# Changes to an antibody Fv against an elapid DUF4939 protein

The surface covered by the binder, an antibody Fv, was a mostly helical patch of the DUF4939 domain-containing protein from Elapidae. It ran from small and aromatic residues, through a polar middle, to a cluster of acidic side chains. All structures and outcomes described here were predicted by a structural model and, though plausible, were not checked by experiment.

Target sequence: IKGMGKKGGSSRPGAPVGAIARRRRTPKVPPLEVKYGGDPKELGFFLAQVWNHMEEYGEDFSSEAAKVRCVTRALEGTAAKWMVTLHNDNDPLLMNYDLFMTRLQGWIE

Starting design: VH: QVQLVQSGAEVKKPGASVKVSCKAFGYTFTSHLAHWVRQAPGQGLEWVGWIRPRSGRTNYAQKFQGRVTMTRDTSISTAYMELSRLRSDDTAVYYCARLGPIHTSFAIWGQGTMVTVSS VL: DIQMTQSPSSVSASVGDRVTIACRASESIYSLLNWYQQRPGKAPQLLIYAASKLESGVPSRFSGSGSGTDFTLTINSLQPEDFATYYCQQGLRSPRTFGGGTKLEIK

Residues are numbered sequentially along each chain, not by an antibody scheme. Binder residues are marked heavy-chain or light-chain, and unmarked residues belong to the target.

1. The first variant combined heavy-chain I102S in CDR-H3 with light-chain L92K in CDR-L3. The isoleucine had rested on target F45 and hydrogen-bonded through its backbone to Q49, while the leucine had lain against W51. The pair was predicted to improve binding over the starting design and was carried forward. The serine only grazed Q49, the lysine's backbone bonded to N52, and heavy-chain H103 exchanged its backbone bond to N52 for packing against N52 and H53. Light-chain Y30 lost a hydrogen bond to Q105. A better fit around N52 may have outweighed the losses, but neither change could be credited alone.

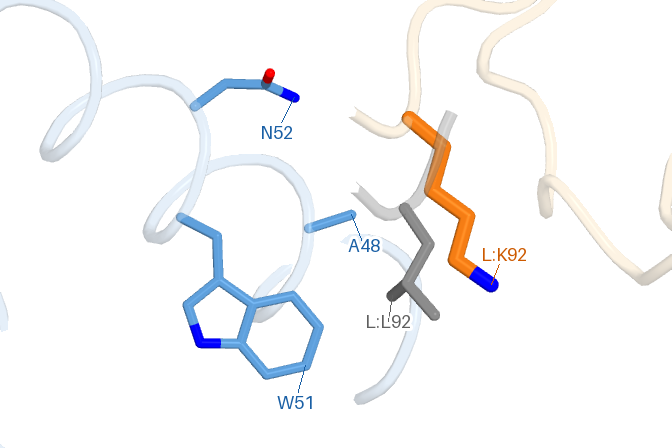
Light-chain L92K near target A48, W51 and N52, with the old side chain in gray, the new one in orange and target residues in blue. Here and below, any dashes link polar atoms that lie close in one sampled model; the text counts only contacts that most of the models share.

2. Heavy-chain H32R replaced a CDR-H1 histidine that had only just reached target E56 and Y57. The modelled interface improved, and the change was kept. The arginine lay against both residues and formed a salt bridge with E56, while heavy-chain R52 gained a hydrogen bond to the backbone of E55. A longer, positively charged side chain probably suited the distance to this acidic part of the helix.

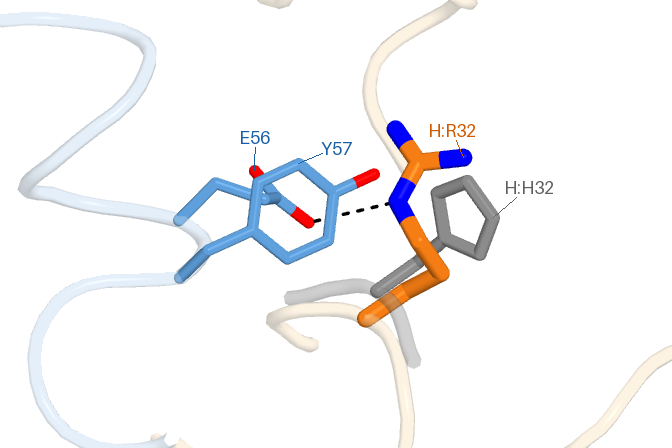
Heavy-chain H32R with target E56 and Y57.

3. Heavy-chain H103K/S105E altered CDR-H3, where the histidine had contacted target N52, H53, E56 and Y57 and the serine had made no lasting contact. This variant was expected to be a weaker binder than the best design so far and was dropped. The lysine did not retain the contact with H53, the glutamate found no steady partner, and heavy-chain R32 came away from Y57. The lysine may have fitted poorly, or the added negative charge may have been unwelcome near an acidic surface.

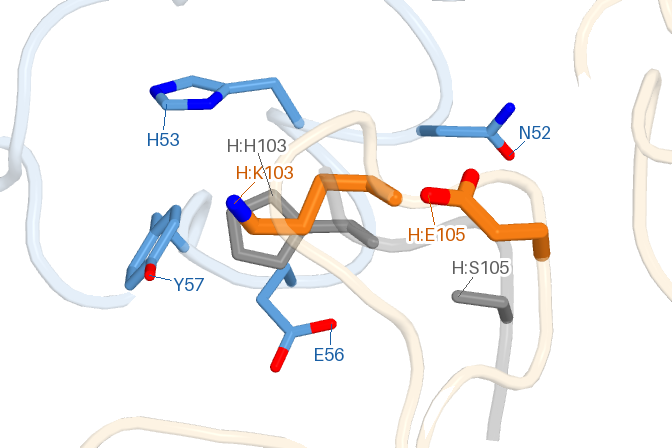
Heavy-chain H103K/S105E with target N52, H53, E56 and Y57.

4. Light-chain S94K put lysine in place of a CDR-L3 serine that had hydrogen-bonded to target E55. The calculation disfavored it, so the serine stayed. Despite its complementary charge, the lysine hardly met E55, and heavy-chain H103 lost contact with E56. New contacts elsewhere, with Y57 and Q49, did not compensate. A short hydroxyl group already in position probably served E55 better than a long, flexible amine.

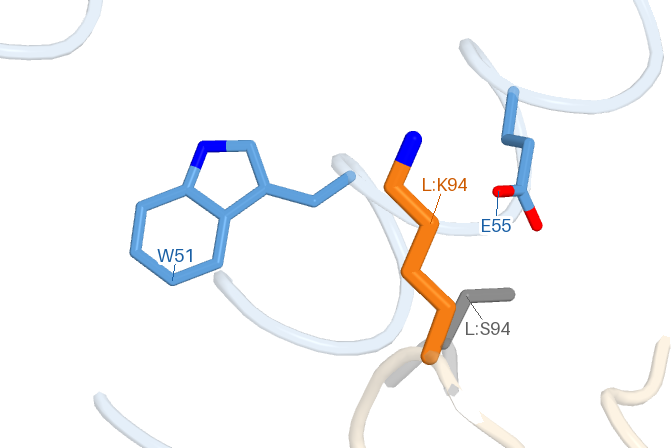
Light-chain S94K with target W51 and E55.

5. Heavy-chain H103T changed only the CDR-H3 histidine that lay across target N52, H53, E56 and Y57. By the model, the variant was more likely to bind, and it became the best design so far. The threonine nestled against N52, H53 and E56 and hydrogen-bonded to the backbone of H53. Heavy-chain R32 also gained a hydrogen bond to Y57, heavy-chain T104 reached N52, and light-chain S31 met F45. A compact, branched side chain plausibly let the surrounding loops settle more closely on the helix.

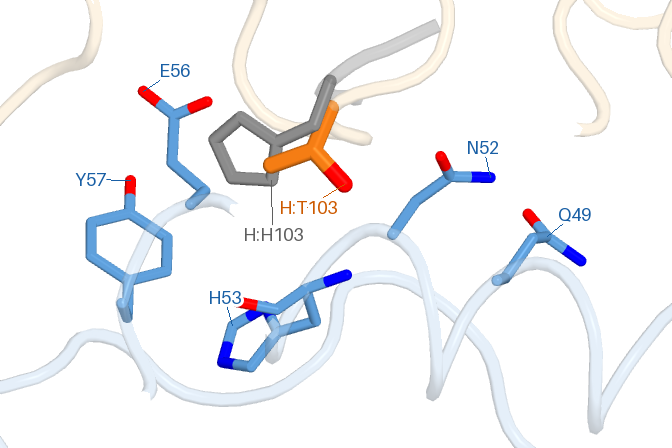
Heavy-chain H103T with target Q49, N52, H53, E56 and Y57.

6. Heavy-chain R52K in CDR-H2 was paired with light-chain G91D in CDR-L3. The arginine had bonded to the backbone of target E55 and E56 and formed a salt bridge with E59, and the glycine's backbone had bonded to N52. The modelled interface deteriorated sharply, and neither change was kept. The lysine lost the bond to E55 and moved its salt bridge to D60. The aspartate retained the backbone bond, but heavy-chain T103 lost its contact with N52 and its bond to H53. Lysine offers fewer hydrogen bonds than arginine, and aspartate may have crowded the space near N52, so either could have contributed.

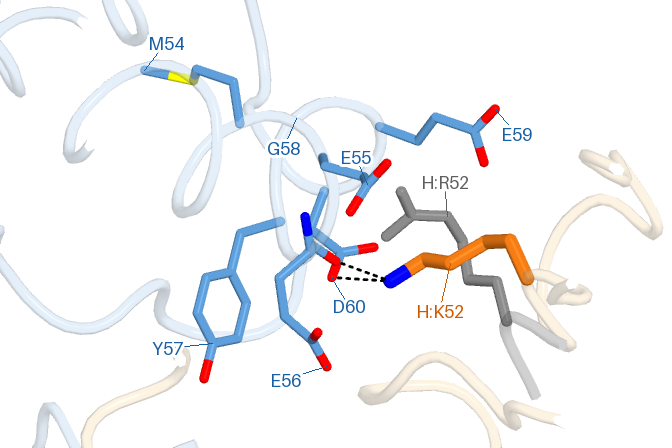
Heavy-chain R52K with the target stretch from M54 to D60.

7. Light-chain R96Y replaced the CDR-L3 arginine that had hydrogen-bonded to target N52 and formed a salt bridge with E55. It was predicted to impair binding and was set aside. The tyrosine hydrogen-bonded to E55 but not to N52. Heavy-chain T103 again lost its N52 contact and H53 bond, and heavy-chain P101 left E33. The likely cost was a disturbed network around N52, perhaps compounded by the missing charge.

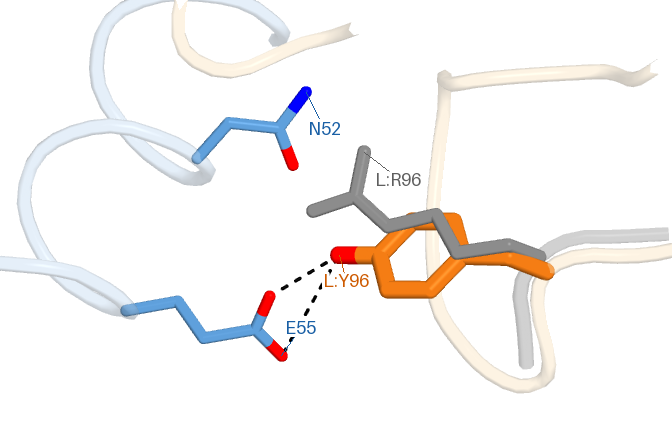
Light-chain R96Y with target N52 and E55.

8. Heavy-chain T103K came with light-chain S31P in CDR-L1. The threonine had contacted target N52, H53 and E56, and the serine had touched F45. The result was expected to be a much weaker binder and was discarded. Although the lysine hydrogen-bonded to H53 and, through its backbone, to N52, and the proline sat against G44 and F45, heavy-chain R32 lost its salt bridge with E56 and its hold on Y57. As in variant 3, a lysine here may have displaced that like-charged arginine, though a role for the proline could not be excluded.

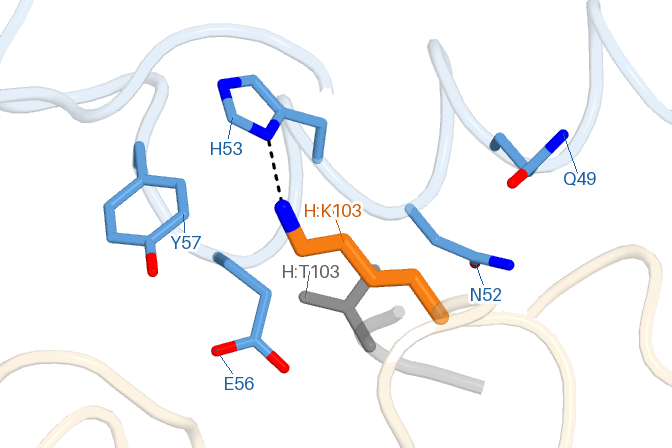
Heavy-chain T103K with target Q49, N52, H53, E56 and Y57.

9. Heavy-chain R54K exchanged a CDR-H2 arginine that had leaned on target P27 and paired with D60. Predicted binding was about the same, and the arginine was retained. The lysine preserved the salt bridge but no longer touched P27, suggesting that this loop contact added little.

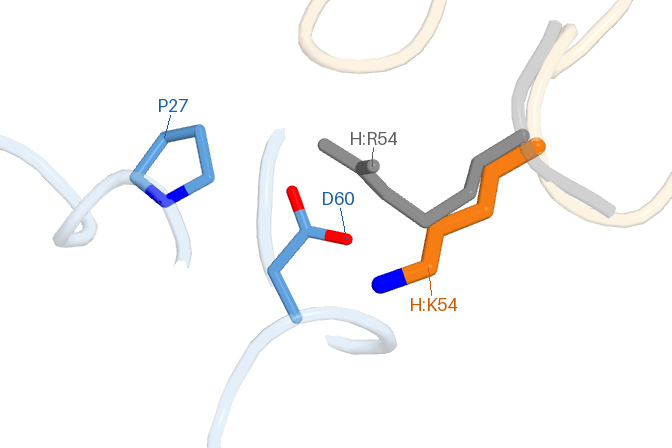
Heavy-chain R54K with target P27 and D60.

10. Light-chain K92Q removed the charge from the CDR-L3 residue whose backbone had bonded to target N52. The calculation showed no real preference, so the lysine remained. Glutamine made the same bond, as might be expected of a main-chain interaction, and light-chain Y30 parted from A48 at no evident cost.

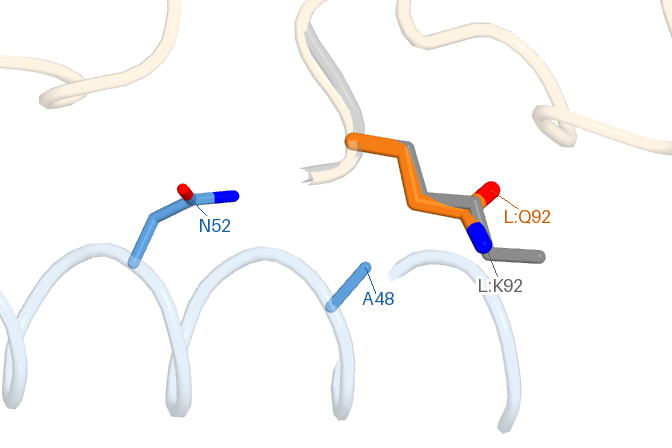
Light-chain K92Q with target A48 and N52.

11. Light-chain G91I/R96G changed two CDR-L3 residues that had both hydrogen-bonded to target N52, the arginine also pairing with E55. The model made this variant far less likely to bind, and it was not carried forward. Neither new residue held a steady contact. The heavy chain also lost its salt bridge to E56 and some packing against E33 and N52. Removing these polar anchors while adding bulk in place of glycine probably shifted the whole binder, although the two changes could not be weighed separately.

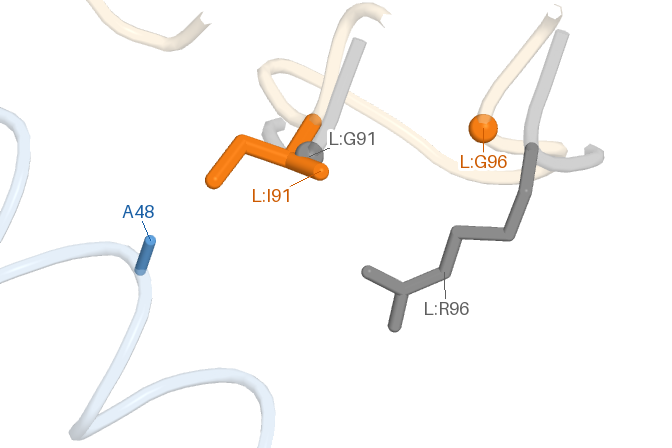
Light-chain G91I/R96G near target A48, with the old binder superimposed on the new pose.

12. Light-chain K92V introduced a small hydrophobic side chain where the lysine's backbone had bonded to target N52. The modelled interface was no better or worse, leaving the best design so far in place. Valine kept the backbone bond, while heavy-chain T103 lost some contact with H53. With lysine, glutamine and valine performing alike, the predicted gain in variant 1 was unlikely to have come from lysine's charge.

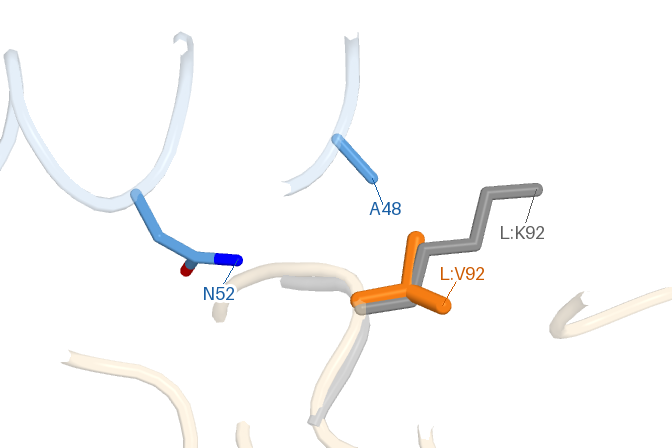
Light-chain K92V with target A48 and N52.

13. Heavy-chain R57H in CDR-H2 was combined with light-chain R96H. The heavy-chain arginine had formed a salt bridge with target E59, and the light-chain arginine had paired with E55 and bonded to N52. Expected binding was essentially unchanged, and both arginines stayed. The salt bridges disappeared, but heavy-chain H57 lay against E59 and hydrogen-bonded to it, and light-chain H96 still bonded to N52. Set beside variant 7, this suggested that reaching N52 mattered more than charge at light-chain position 96.

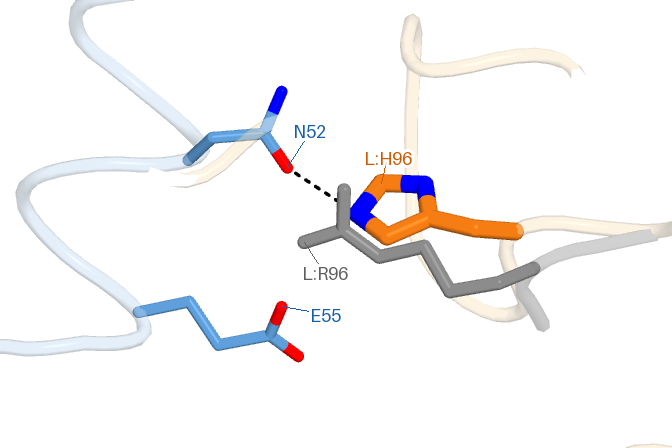
Light-chain R96H with target N52 and E55.

14. Heavy-chain T103V swapped a hydroxyl for a methyl group in the residue that had touched target N52, H53 and E56 and bonded to the H53 backbone. The variant was about as likely to bind, by the model, and threonine was kept. Valine lacked the hydrogen bond but covered the same residues as well as Y57, while heavy-chain T104 left N52. Threonine's advantage over histidine therefore seemed to lie mainly in its size and shape.

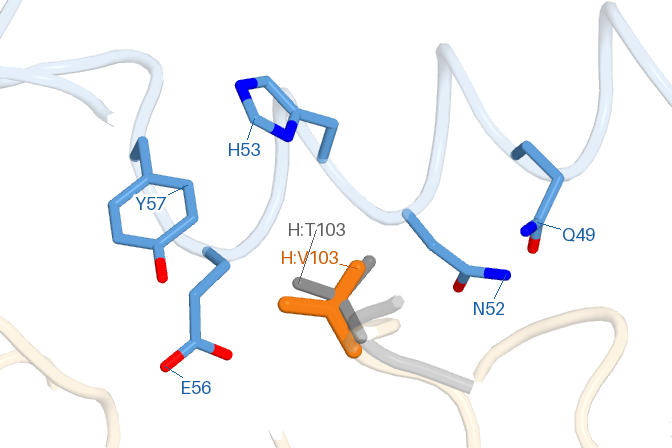
Heavy-chain T103V with target Q49, N52, H53, E56 and Y57.

15. Heavy-chain R32K replaced the CDR-H1 arginine that had lain along target E56 and Y57, with a salt bridge to the former and a hydrogen bond to the latter. The change was neutral in the calculation and was not adopted. Lysine reproduced these interactions, and heavy-chain T103 additionally touched Y57. Either long, basic side chain appeared able to fill this role.

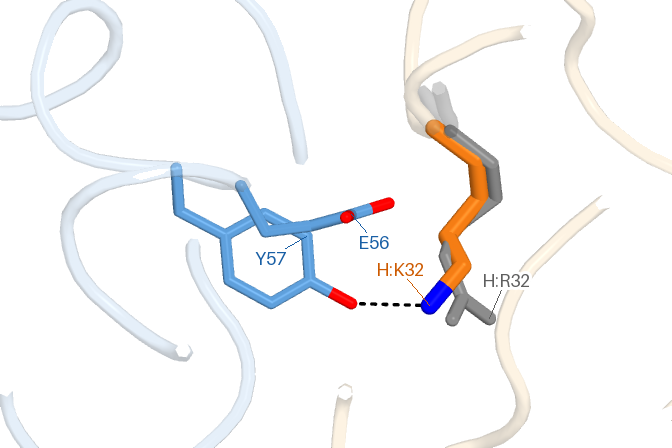
Heavy-chain R32K with target E56 and Y57.

16. Heavy-chain N59Y enlarged a CDR-H2 residue that had only brushed target E55. It made no appreciable difference to predicted binding, and the asparagine stayed. The tyrosine's contact with E55 was just as faint, so this position probably lay at the margin of the interface.

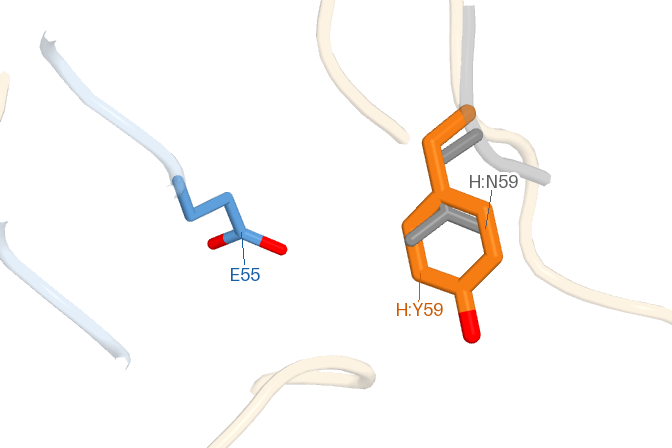
Heavy-chain N59Y with target E55.

The best design overall was variant 5, which carried heavy-chain H32R/I102S/H103T and light-chain L92K. It was expected to be a far stronger binder than the starting design, and its interface was predicted with confidence.

Final design: VH: QVQLVQSGAEVKKPGASVKVSCKAFGYTFTSRLAHWVRQAPGQGLEWVGWIRPRSGRTNYAQKFQGRVTMTRDTSISTAYMELSRLRSDDTAVYYCARLGPSTTSFAIWGQGTMVTVSS VL: DIQMTQSPSSVSASVGDRVTIACRASESIYSLLNWYQQRPGKAPQLLIYAASKLESGVPSRFSGSGSGTDFTLTINSLQPEDFATYYCQQGKRSPRTFGGGTKLEIK

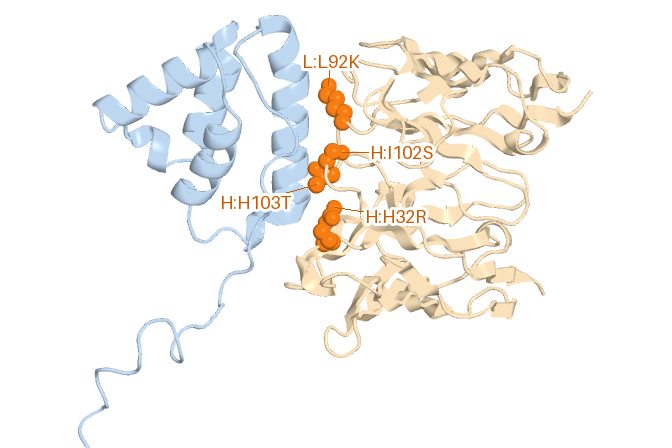
The whole final complex, with the target in pale blue, the binder in pale orange and the side chains that differ from the start as orange spheres.

Taken together, the predictions favored a binder that fitted closely around target N52 and H53 and met the acidic E55, E56, E59 and D60 with well-placed basic or hydrogen-bonding groups. The clearest preferences were for a long, basic side chain at heavy-chain 32, facing E56 and Y57, and a compact, branched threonine or valine at heavy-chain 103. Target N52 was held by the backbones of light-chain 91 and 92, the latter accepting varied side chains, and by arginine or histidine at light-chain 96. Light-chain S94 and heavy-chain W50 hydrogen-bonded to E55. Heavy-chain R52, R54 and R57 covered E59 and D60, with lysine tolerated at heavy-chain 54 and, in a paired change, histidine at heavy-chain 57. At the other end of the site, light-chain residues 30 to 32 covered F45.

Extra positive charge was not favored for its own sake, and the predictions argued against lysine at light-chain 94, as they did against tyrosine at light-chain 96. With less certainty, because these changes came only in pairs, they also disfavored lysine at heavy-chain 52 or 103, glutamate at heavy-chain 105, proline at light-chain 31, glycine at light-chain 96, and aspartate or isoleucine in place of light-chain G91.